# An antibody Fv against a Salegentibacter YybH family protein

The target is a YybH family protein from Salegentibacter. Its binding site combines a helical stretch bearing charged and polar side chains with neighboring loops and strands that present several nonpolar ones.

Target sequence: MKNSISLLMFILLISLSVHSQTAPANSANVEDVIHERTQMMVQKINDGDHKSFASFFAEDATMKLTGTEAFTGREAIAEAHRPMTENGMQIEIESDEIFYNEDFVTETGSYKIFTADGEQVDYGDFMTLWKNIDGNWQIYRDVISSSGK

Starting Fv: VH: DVQLQESGPSLVKPSQTLSLTCSVTGDSVTSGSWSWIRKFPGNRLEYMGYVNKSGEPIYNPSLKSRISITRDTSKNQYYLDLNSVTTEDTATYYCANYLGPYWGQGTLVTVSA VL: DIVLTQSPATLSVTPGNSVSLSCRASQSVLFLLHWYQQKSHESPRLLIKYAKVRLSGIPSRFSGSGSGTDFTLSINSVETEDFGMYFCQQIFAPNNTFGGGTKLEIK

The two are predicted to dock like this:
Amino acid sequence: MKNSISLLMFILLISLSVHSQTAPANSANVEDVIHERTQMMVQKINDGDHKSFASFFAEDATMKLTGTEAFTGREAIAEAHRPMTENGMQIEIESDEIFYNEDFVTETGSYKIFTADGEQVDYGDFMTLWKNIDGNWQIYRDVISSSGK
Amino acid sequence: DVQLQESGPSLVKPSQTLSLTCSVTGDSVTSGSWSWIRKFPGNRLEYMGYVNKSGEPIYNPSLKSRISITRDTSKNQYYLDLNSVTTEDTATYYCANYLGPYWGQGTLVTVSA
Amino acid sequence: DIVLTQSPATLSVTPGNSVSLSCRASQSVLFLLHWYQQKSHESPRLLIKYAKVRLSGIPSRFSGSGSGTDFTLSINSVETEDFGMYFCQQIFAPNNTFGGGTKLEIK
Repeated sequence: MKNSISLLMFILLISLSVHSQTAPANSANVEDVIHERTQMMVQKINDGDHKSFASFFAEDATMKLTGTEAFTGREAIAEAHRPMTENGMQIEIESDEIFYNEDFVTETGSYKIFTADGEQVDYGDFMTLWKNIDGNWQIYRDVISSSGK
Repeated sequence: DVQLQESGPSLVKPSQTLSLTCSVTGDSVTSGSWSWIRKFPGNRLEYMGYVNKSGEPIYNPSLKSRISITRDTSKNQYYLDLNSVTTEDTATYYCANYLGPYWGQGTLVTVSA
Repeated sequence: DIVLTQSPATLSVTPGNSVSLSCRASQSVLFLLHWYQQKSHESPRLLIKYAKVRLSGIPSRFSGSGSGTDFTLSINSVETEDFGMYFCQQIFAPNNTFGGGTKLEIK
């Protein structure tokens, strides 16, 4: 009885300690953070929540889609995605490269967009500039290049 | 088998509110997004707006000051209210689900004194 | 407002021949464009969604292509039941503008 309770507390404390130790601050730690934020953001759009998707962007962010004027600010970015969320579309993202320099990360990768029924309607590549604002990584510039015809 | 049917007045006086009902059968009004579209004399189509699955209306900005789209989940209906009508609002009004394929038969509404 | 310009306004075709109907947007609407058919005294019928995705039950002779500003509805081997009006609709901007239509008629 005592050993079982003590072991569970030890396992939980060890997990917290291991999580709070110490990989040196380096590009691998930042890469993991950016990958996690990218996945969280994609999940918001895939759950139909274009407003929460837009909250991953800085207040003065711009997003440039193929063939459109740039969208500036969270409200415009959210509304640009309303057609996709209202129609149950699903985005797949595959991150390729991450380049870290201080308060900026450049992420490159590819995307596909599917209907709710699984039909692919778009695909292409992206380059996303993340900015660290008071310890919070937010998208500052996003350029999406559609290869769909 | 989803069916939509418009109902309401065929004649409305200028400055009054045009009110139409769409009855939905074969699906729940909360399971989809539901639109109003009108066709003017001369065959021009205008998208008026829709109510989405969560009940949020999205309006054509040109109508935003005059239009209301609402729903009643207990009756499985959704509604169009268009305020301050003029003779330019004379059209055939359709209800439809947002993505198709389901459309009502349409109802002609004439606005005249 | 995003303007959709459909051309030609009227297209005369002999059954069995193939046709292409054009829809051009005044600015990019990405892939967010629908095609409808409307026959006399009927409600519009959605044929193609998102530029390219044919709805279930629509014959395979109908296909859509394009993105951005230039869109095409193709009908291979037109059948007599295909005559009528064809409209494009953009769903990019909230006003969801329709084009002026193309009338497909027998030659």

Numbering is sequential along each chain and follows no antibody scheme. Every structure and binding outcome here is predicted, not measured.

In the starting model, the heavy chain meets target R82, E86 and N87, while the light chain spreads from target L65 and T68 across M89 and V121 to K149. Each round modifies the parent, the best design so far.

## Light-chain contacts across the site

Round 1 substitutes Y to R at light-chain position 50, in CDR-L2, and predicted binding suffers badly. The parent's tyrosine hydrogen-bonds to target N87 and lies against N87, M89, T115 and V121. With arginine, the Fv cannot be placed reliably on the target. This partly nonpolar patch probably suits a ring with a polar tip better than a flexible, charged side chain, and the tyrosine stays.

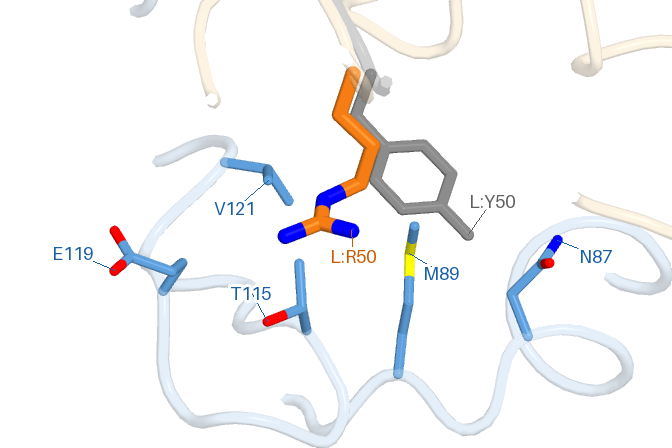
Y to R at light-chain position 50, laid onto the parent's pose, with the old side chain gray, the new one orange and target N87, M89, T115, E119 and V121 blue. Only one of the repeated predictions is pictured each time, with dashes for its possible hydrogen bonds; the text goes by what most predictions agree on, which may be fewer bonds.

With S to K at light-chain position 28 in round 2, binding is expected to fall far below the parent's. This CDR-L1 serine sits against target G67 and T68, and the lysine variant has no dependable pose. A close approach to the target loop may leave little room for a long, charged residue. The serine is kept.

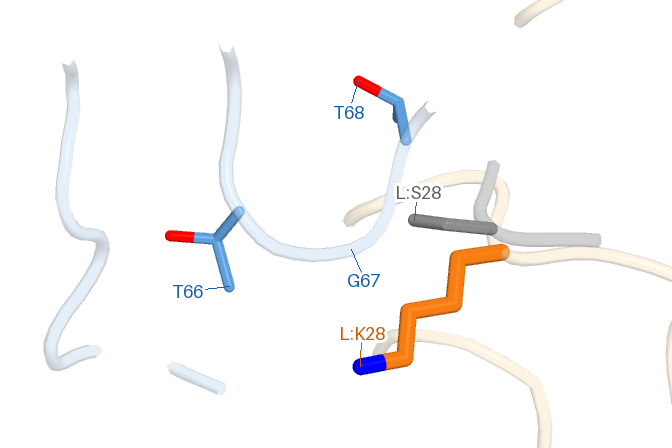
S to K at light-chain position 28, beside target T66, G67 and T68.

Round 3 pairs Y to M at heavy-chain position 98 with L to E at light-chain position 32, and is likely a major setback. In the parent, heavy-chain Y98 grazes target N87 and light-chain L32 rests on target P83. The variant's placement is too uncertain to give contacts. Either losing the ring or putting an acid against proline could be costly, and neither substitution is retained.

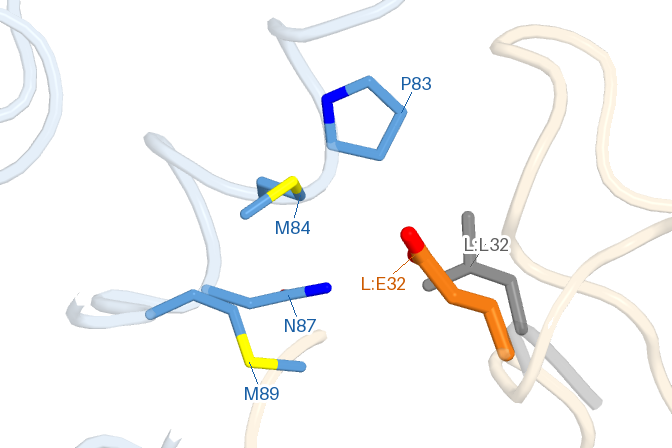
L to E at light-chain position 32, with target P83, M84, N87 and M89.

## Heavy-chain loops near target E86 and N87

In round 4, K to R at heavy-chain position 53 and A to S at light-chain position 93 are together likely detrimental to binding. Neither original residue holds a steady target contact. The arginine only brushes target E86, and the serine gains no partner. Heavy-chain Y50 picks up a hydrogen bond to E86, while heavy-chain N52 loses its packing there. These shifts do not clearly explain the decline, and the parent stands.

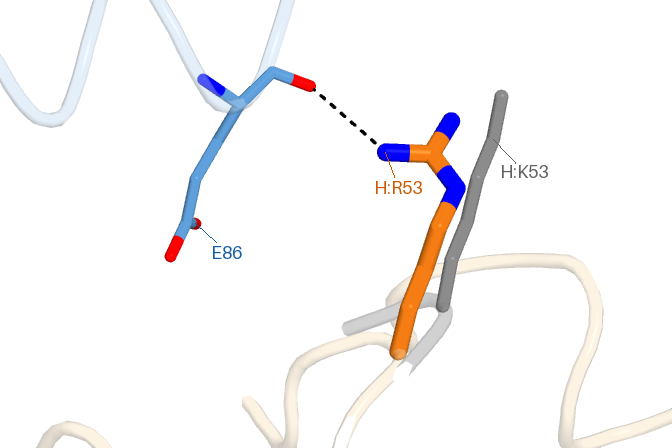
K to R at heavy-chain position 53, near target E86.

Following L to Q at heavy-chain position 99 in round 5, the complex shows greatly improved predicted binding. The CDR-H3 leucine packs against target N87, whereas glutamine only skims it. Neighboring heavy-chain Y98 now packs against target E86, although packing is lost between heavy-chain N52 and E86, light-chain K52 and target K149, and light-chain F92 and target F71. An amide may suit this polar end of the helix better than leucine, but the contacts hardly account for so large a gain. This variant becomes the parent.

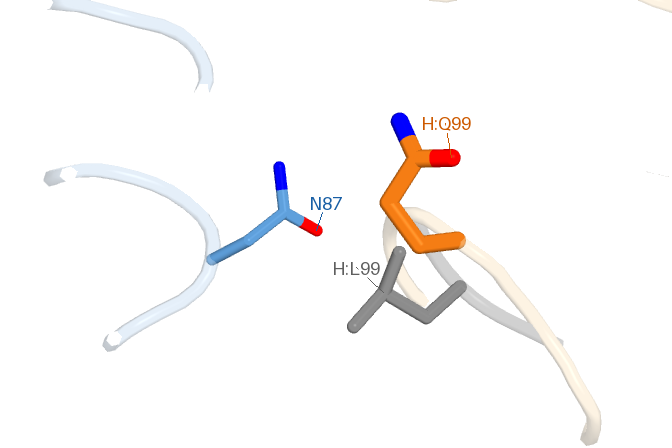
L to Q at heavy-chain position 99, next to target N87.

## Nonpolar side chains of CDR-L1 and CDR-L3

Round 6 substitutes F to L at light-chain position 31, and modelled binding suffers severely. The phenylalanine spans target M89, I113, V121 and D122, while the leucine variant yields no trustworthy arrangement. Since both residues are nonpolar, the ring's reach and flat shape probably matter on this surface. The phenylalanine stays.

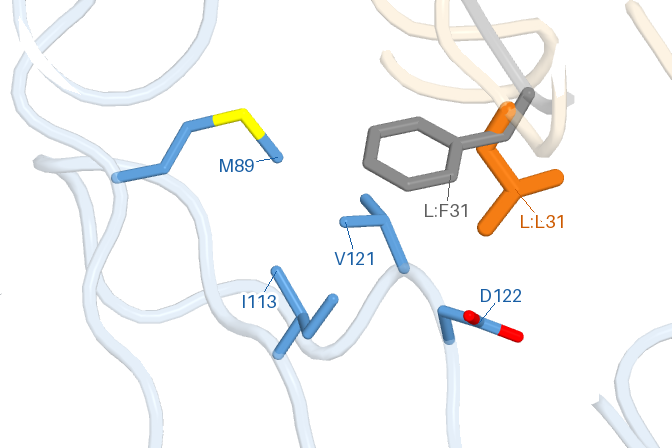
F to L at light-chain position 31, with target M89, I113, V121 and D122.

With I to P at light-chain position 91 in round 7, binding is expected to drop sharply. The isoleucine lightly touches target P83 and N87, and proline keeps only the touch on P83. Adjacent light-chain F92 loses its packing on target T68. Heavy-chain Q99 gains packing on N87 and light-chain S28 gains a backbone hydrogen bond to target G67, apparently without compensating. Proline's constrained backbone may distort CDR-L3, and it is not carried forward.

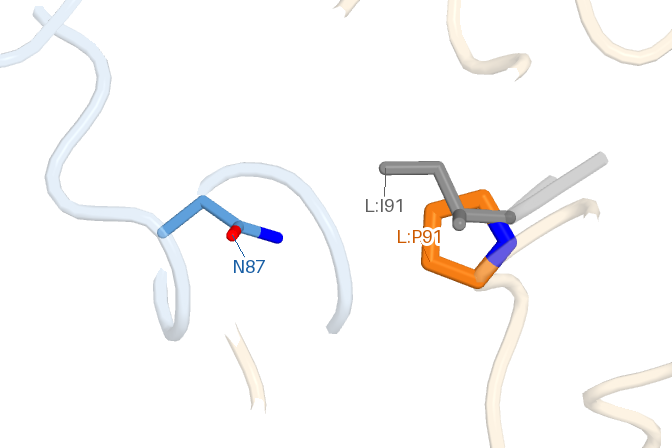
I to P at light-chain position 91, near target N87.

## CDR-H2 against target R82 and E86

Round 8, E to I at heavy-chain position 56, is likely a setback. The glutamate forms a salt bridge with target R82 while lying near the like charge of target E86. Isoleucine removes both interactions and makes no lasting contact of its own. The attraction seems to outweigh the repulsion, and the glutamate is kept.

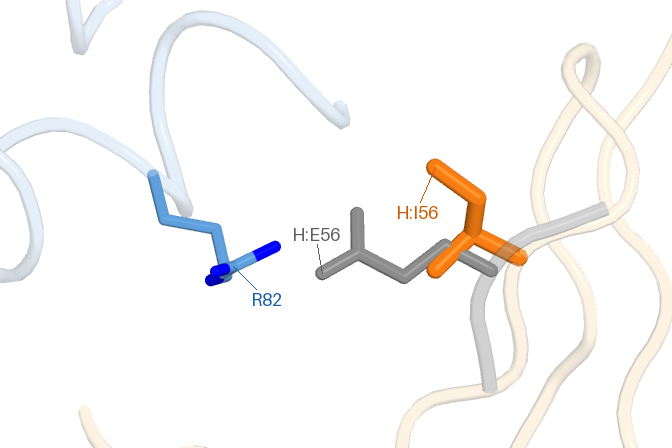
E to I at heavy-chain position 56, beside target R82.

In round 9, Y to W at heavy-chain position 50 is likely very detrimental to binding. Either ring lies against target E86, but with tryptophan, heavy-chain I58 loses its packing on target R82 and heavy-chain Y98 loses its packing on E86. Light-chain L32 does settle against target P83. The larger ring plausibly disturbs how its neighbors meet the helix, and the parent is unchanged.

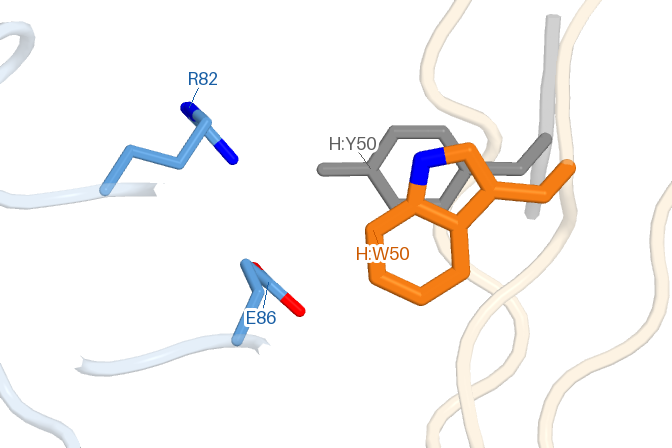
Y to W at heavy-chain position 50, with target R82 and E86.

## Both chains around the helix and its flanking loops

Following A to G at light-chain position 93 in round 10, the complex shows improved predicted binding. Neither residue contacts the target steadily, so the effect appears indirect. Light-chain F92 gains packing on target L65, and light-chain S67, in the framework, gains hydrogen bonding to the backbone of target K149. Glycine's backbone freedom may let CDR-L3 settle more comfortably. The glycine joins heavy-chain Q99 in the new parent.

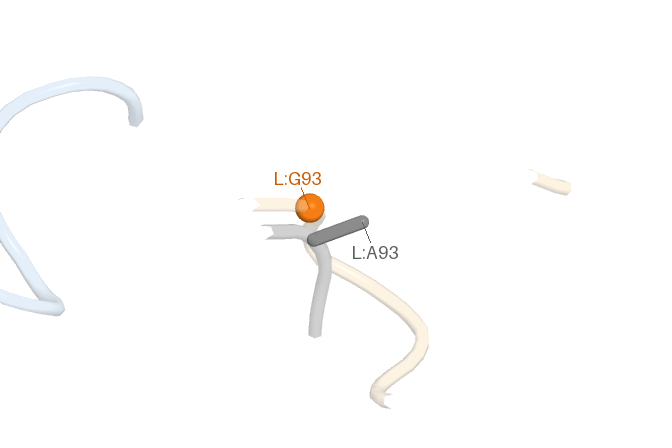
A to G at light-chain position 93, with no target residue close enough to be drawn.

Round 11 combines Q to G at heavy-chain position 99 with G to S at light-chain position 93, and computed binding suffers greatly. In this parent, the glutamine packs against target N87 and hydrogen-bonds to the backbone of E86 and N87, whereas glycine only grazes N87. The serine makes no steady contact. Light-chain S28 and S67 lose hydrogen bonds to the backbone of target T66 and K149, respectively, though heavy-chain Y50 gains one to E86. Removing the amide and restricting CDR-L3 could each contribute, and both substitutions are dropped.

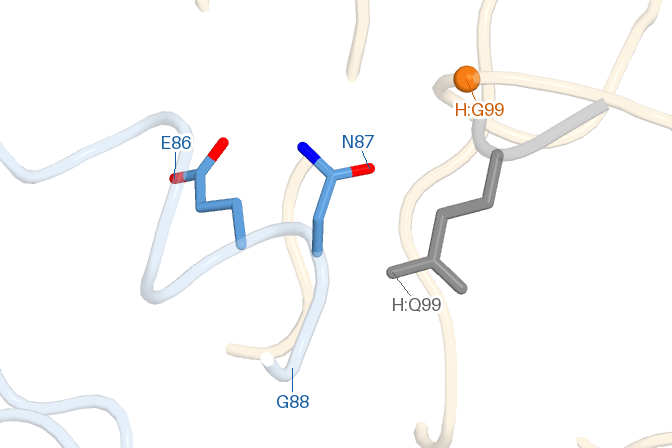
Q to G at heavy-chain position 99, beside target E86, N87 and G88.

With L to D at light-chain position 32 in round 12, binding is expected to decrease steeply. The leucine makes only glancing contact with target P83 and M89, yet the aspartate variant has no reliable pose. Sheltering a charge among these nonpolar residues is probably costly, which also fits the glutamate in round 3. The parent stands.

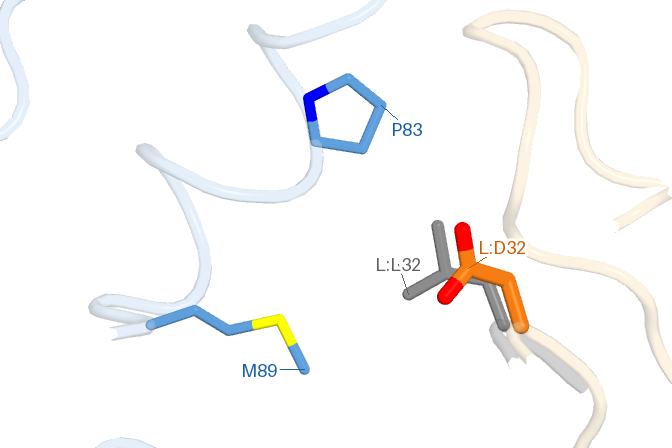
L to D at light-chain position 32, with target P83 and M89.

Round 13, I to T at heavy-chain position 58 with I to V at light-chain position 91, is likely a large setback. The heavy-chain isoleucine leans on target R82, which threonine fails to engage. The salt bridge from heavy-chain E56 to R82 also disappears, as does the packing of heavy-chain Y50 on target E86. The valine still brushes target P83 but no longer N87. At target K149, light-chain K52 gains a hydrogen bond and light-chain S67 loses one. A looser hold on R82 is a plausible cause, though the substitutions are not tested separately. Neither is kept.

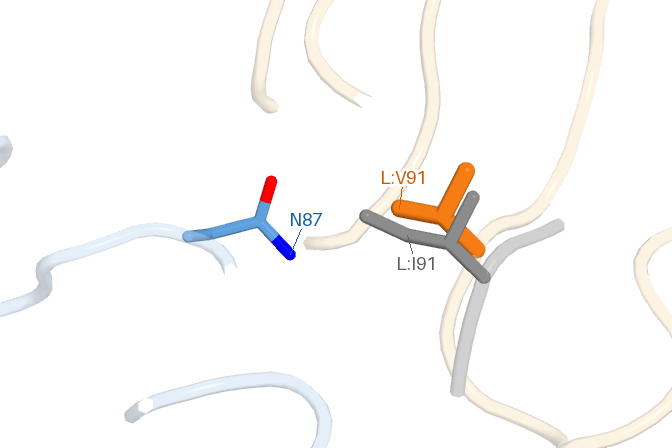
I to V at light-chain position 91, near target N87.

In round 14, P to K at heavy-chain position 57 and L to W at light-chain position 32 are together likely beneficial for binding. Neither the proline nor the lysine has a steady target partner. Where leucine just reaches target P83 and M89, tryptophan lies against P83, M84, N87 and M89. Heavy-chain Y50 gains a hydrogen bond to target E86, and heavy-chain E56 comes near that same acid. Light-chain F31 gives up packing on M89, and light-chain S67 loses its hydrogen bonding to target K149. The broad indole plausibly fills a largely nonpolar space, but replacing the proline may also help. Both substitutions enter the parent.

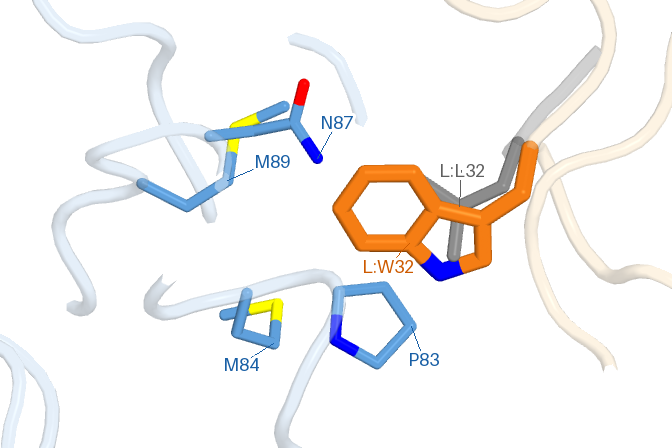
L to W at light-chain position 32, with target P83, M84, N87 and M89.

Following F to L at light-chain position 92 in round 15, the complex shows impaired predicted binding. The phenylalanine covers target L65, T68 and F71, while leucine leaves that patch and merely skims target P83. Heavy-chain Y50 also loses its hydrogen bond to target E86. Leucine seems too small to take the ring's place, and the phenylalanine stays.

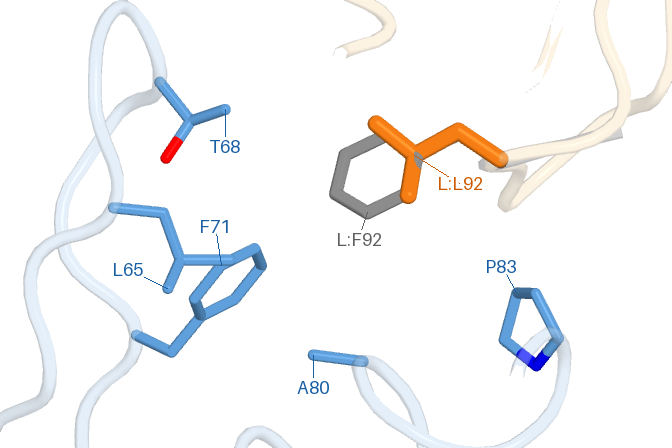
F to L at light-chain position 92, with target L65, T68, F71, A80 and P83.

## The whole interface

The best design comes from round 14, with a confidently modelled interface and predicted binding far better than at the start. It carries heavy-chain K57 and Q99 and light-chain W32 and G93.

Final Fv: VH: DVQLQESGPSLVKPSQTLSLTCSVTGDSVTSGSWSWIRKFPGNRLEYMGYVNKSGEKIYNPSLKSRISITRDTSKNQYYLDLNSVTTEDTATYYCANYQGPYWGQGTLVTVSA VL: DIVLTQSPATLSVTPGNSVSLSCRASQSVLFWLHWYQQKSHESPRLLIKYAKVRLSGIPSRFSGSGSGTDFTLSINSVETEDFGMYFCQQIFGPNNTFGGGTKLEIK

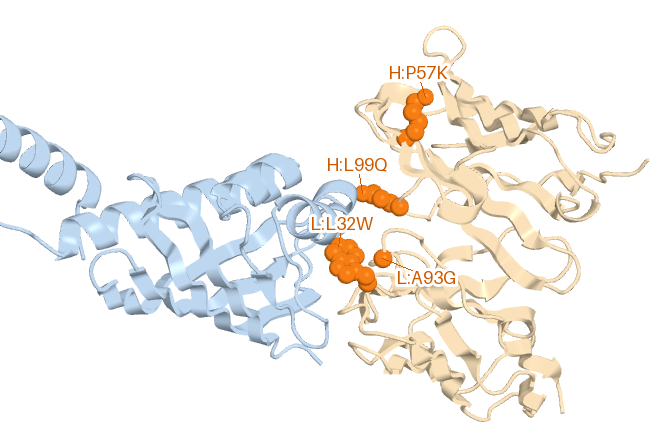
The final complex, with the target pale blue, the binder pale orange and the side chains that differ from the start as orange spheres.

The predictions favor an aromatic light-chain face: F31 against target I113 and V121, Y50 against target N87 and M89, and F92 against target L65, T68 and F71. Light-chain W32 appears to suit target P83 and M84, although its benefit is seen only together with heavy-chain K57. Around these rings, the light chain does best with small S28, flexible G93 and I91 left in place.

On the heavy chain, the predictions favor acidic E56 and nonpolar I58 at target R82, hydrogen-bonding Y50 and N52 with the ring of Y98 at target E86, and polar Q99 near target N87. They argue against acids at light-chain position 32, long basic residues at light-chain positions 28 and 50, leucine in place of light-chain F31 or F92, proline at light-chain position 91, and tryptophan at heavy-chain position 50.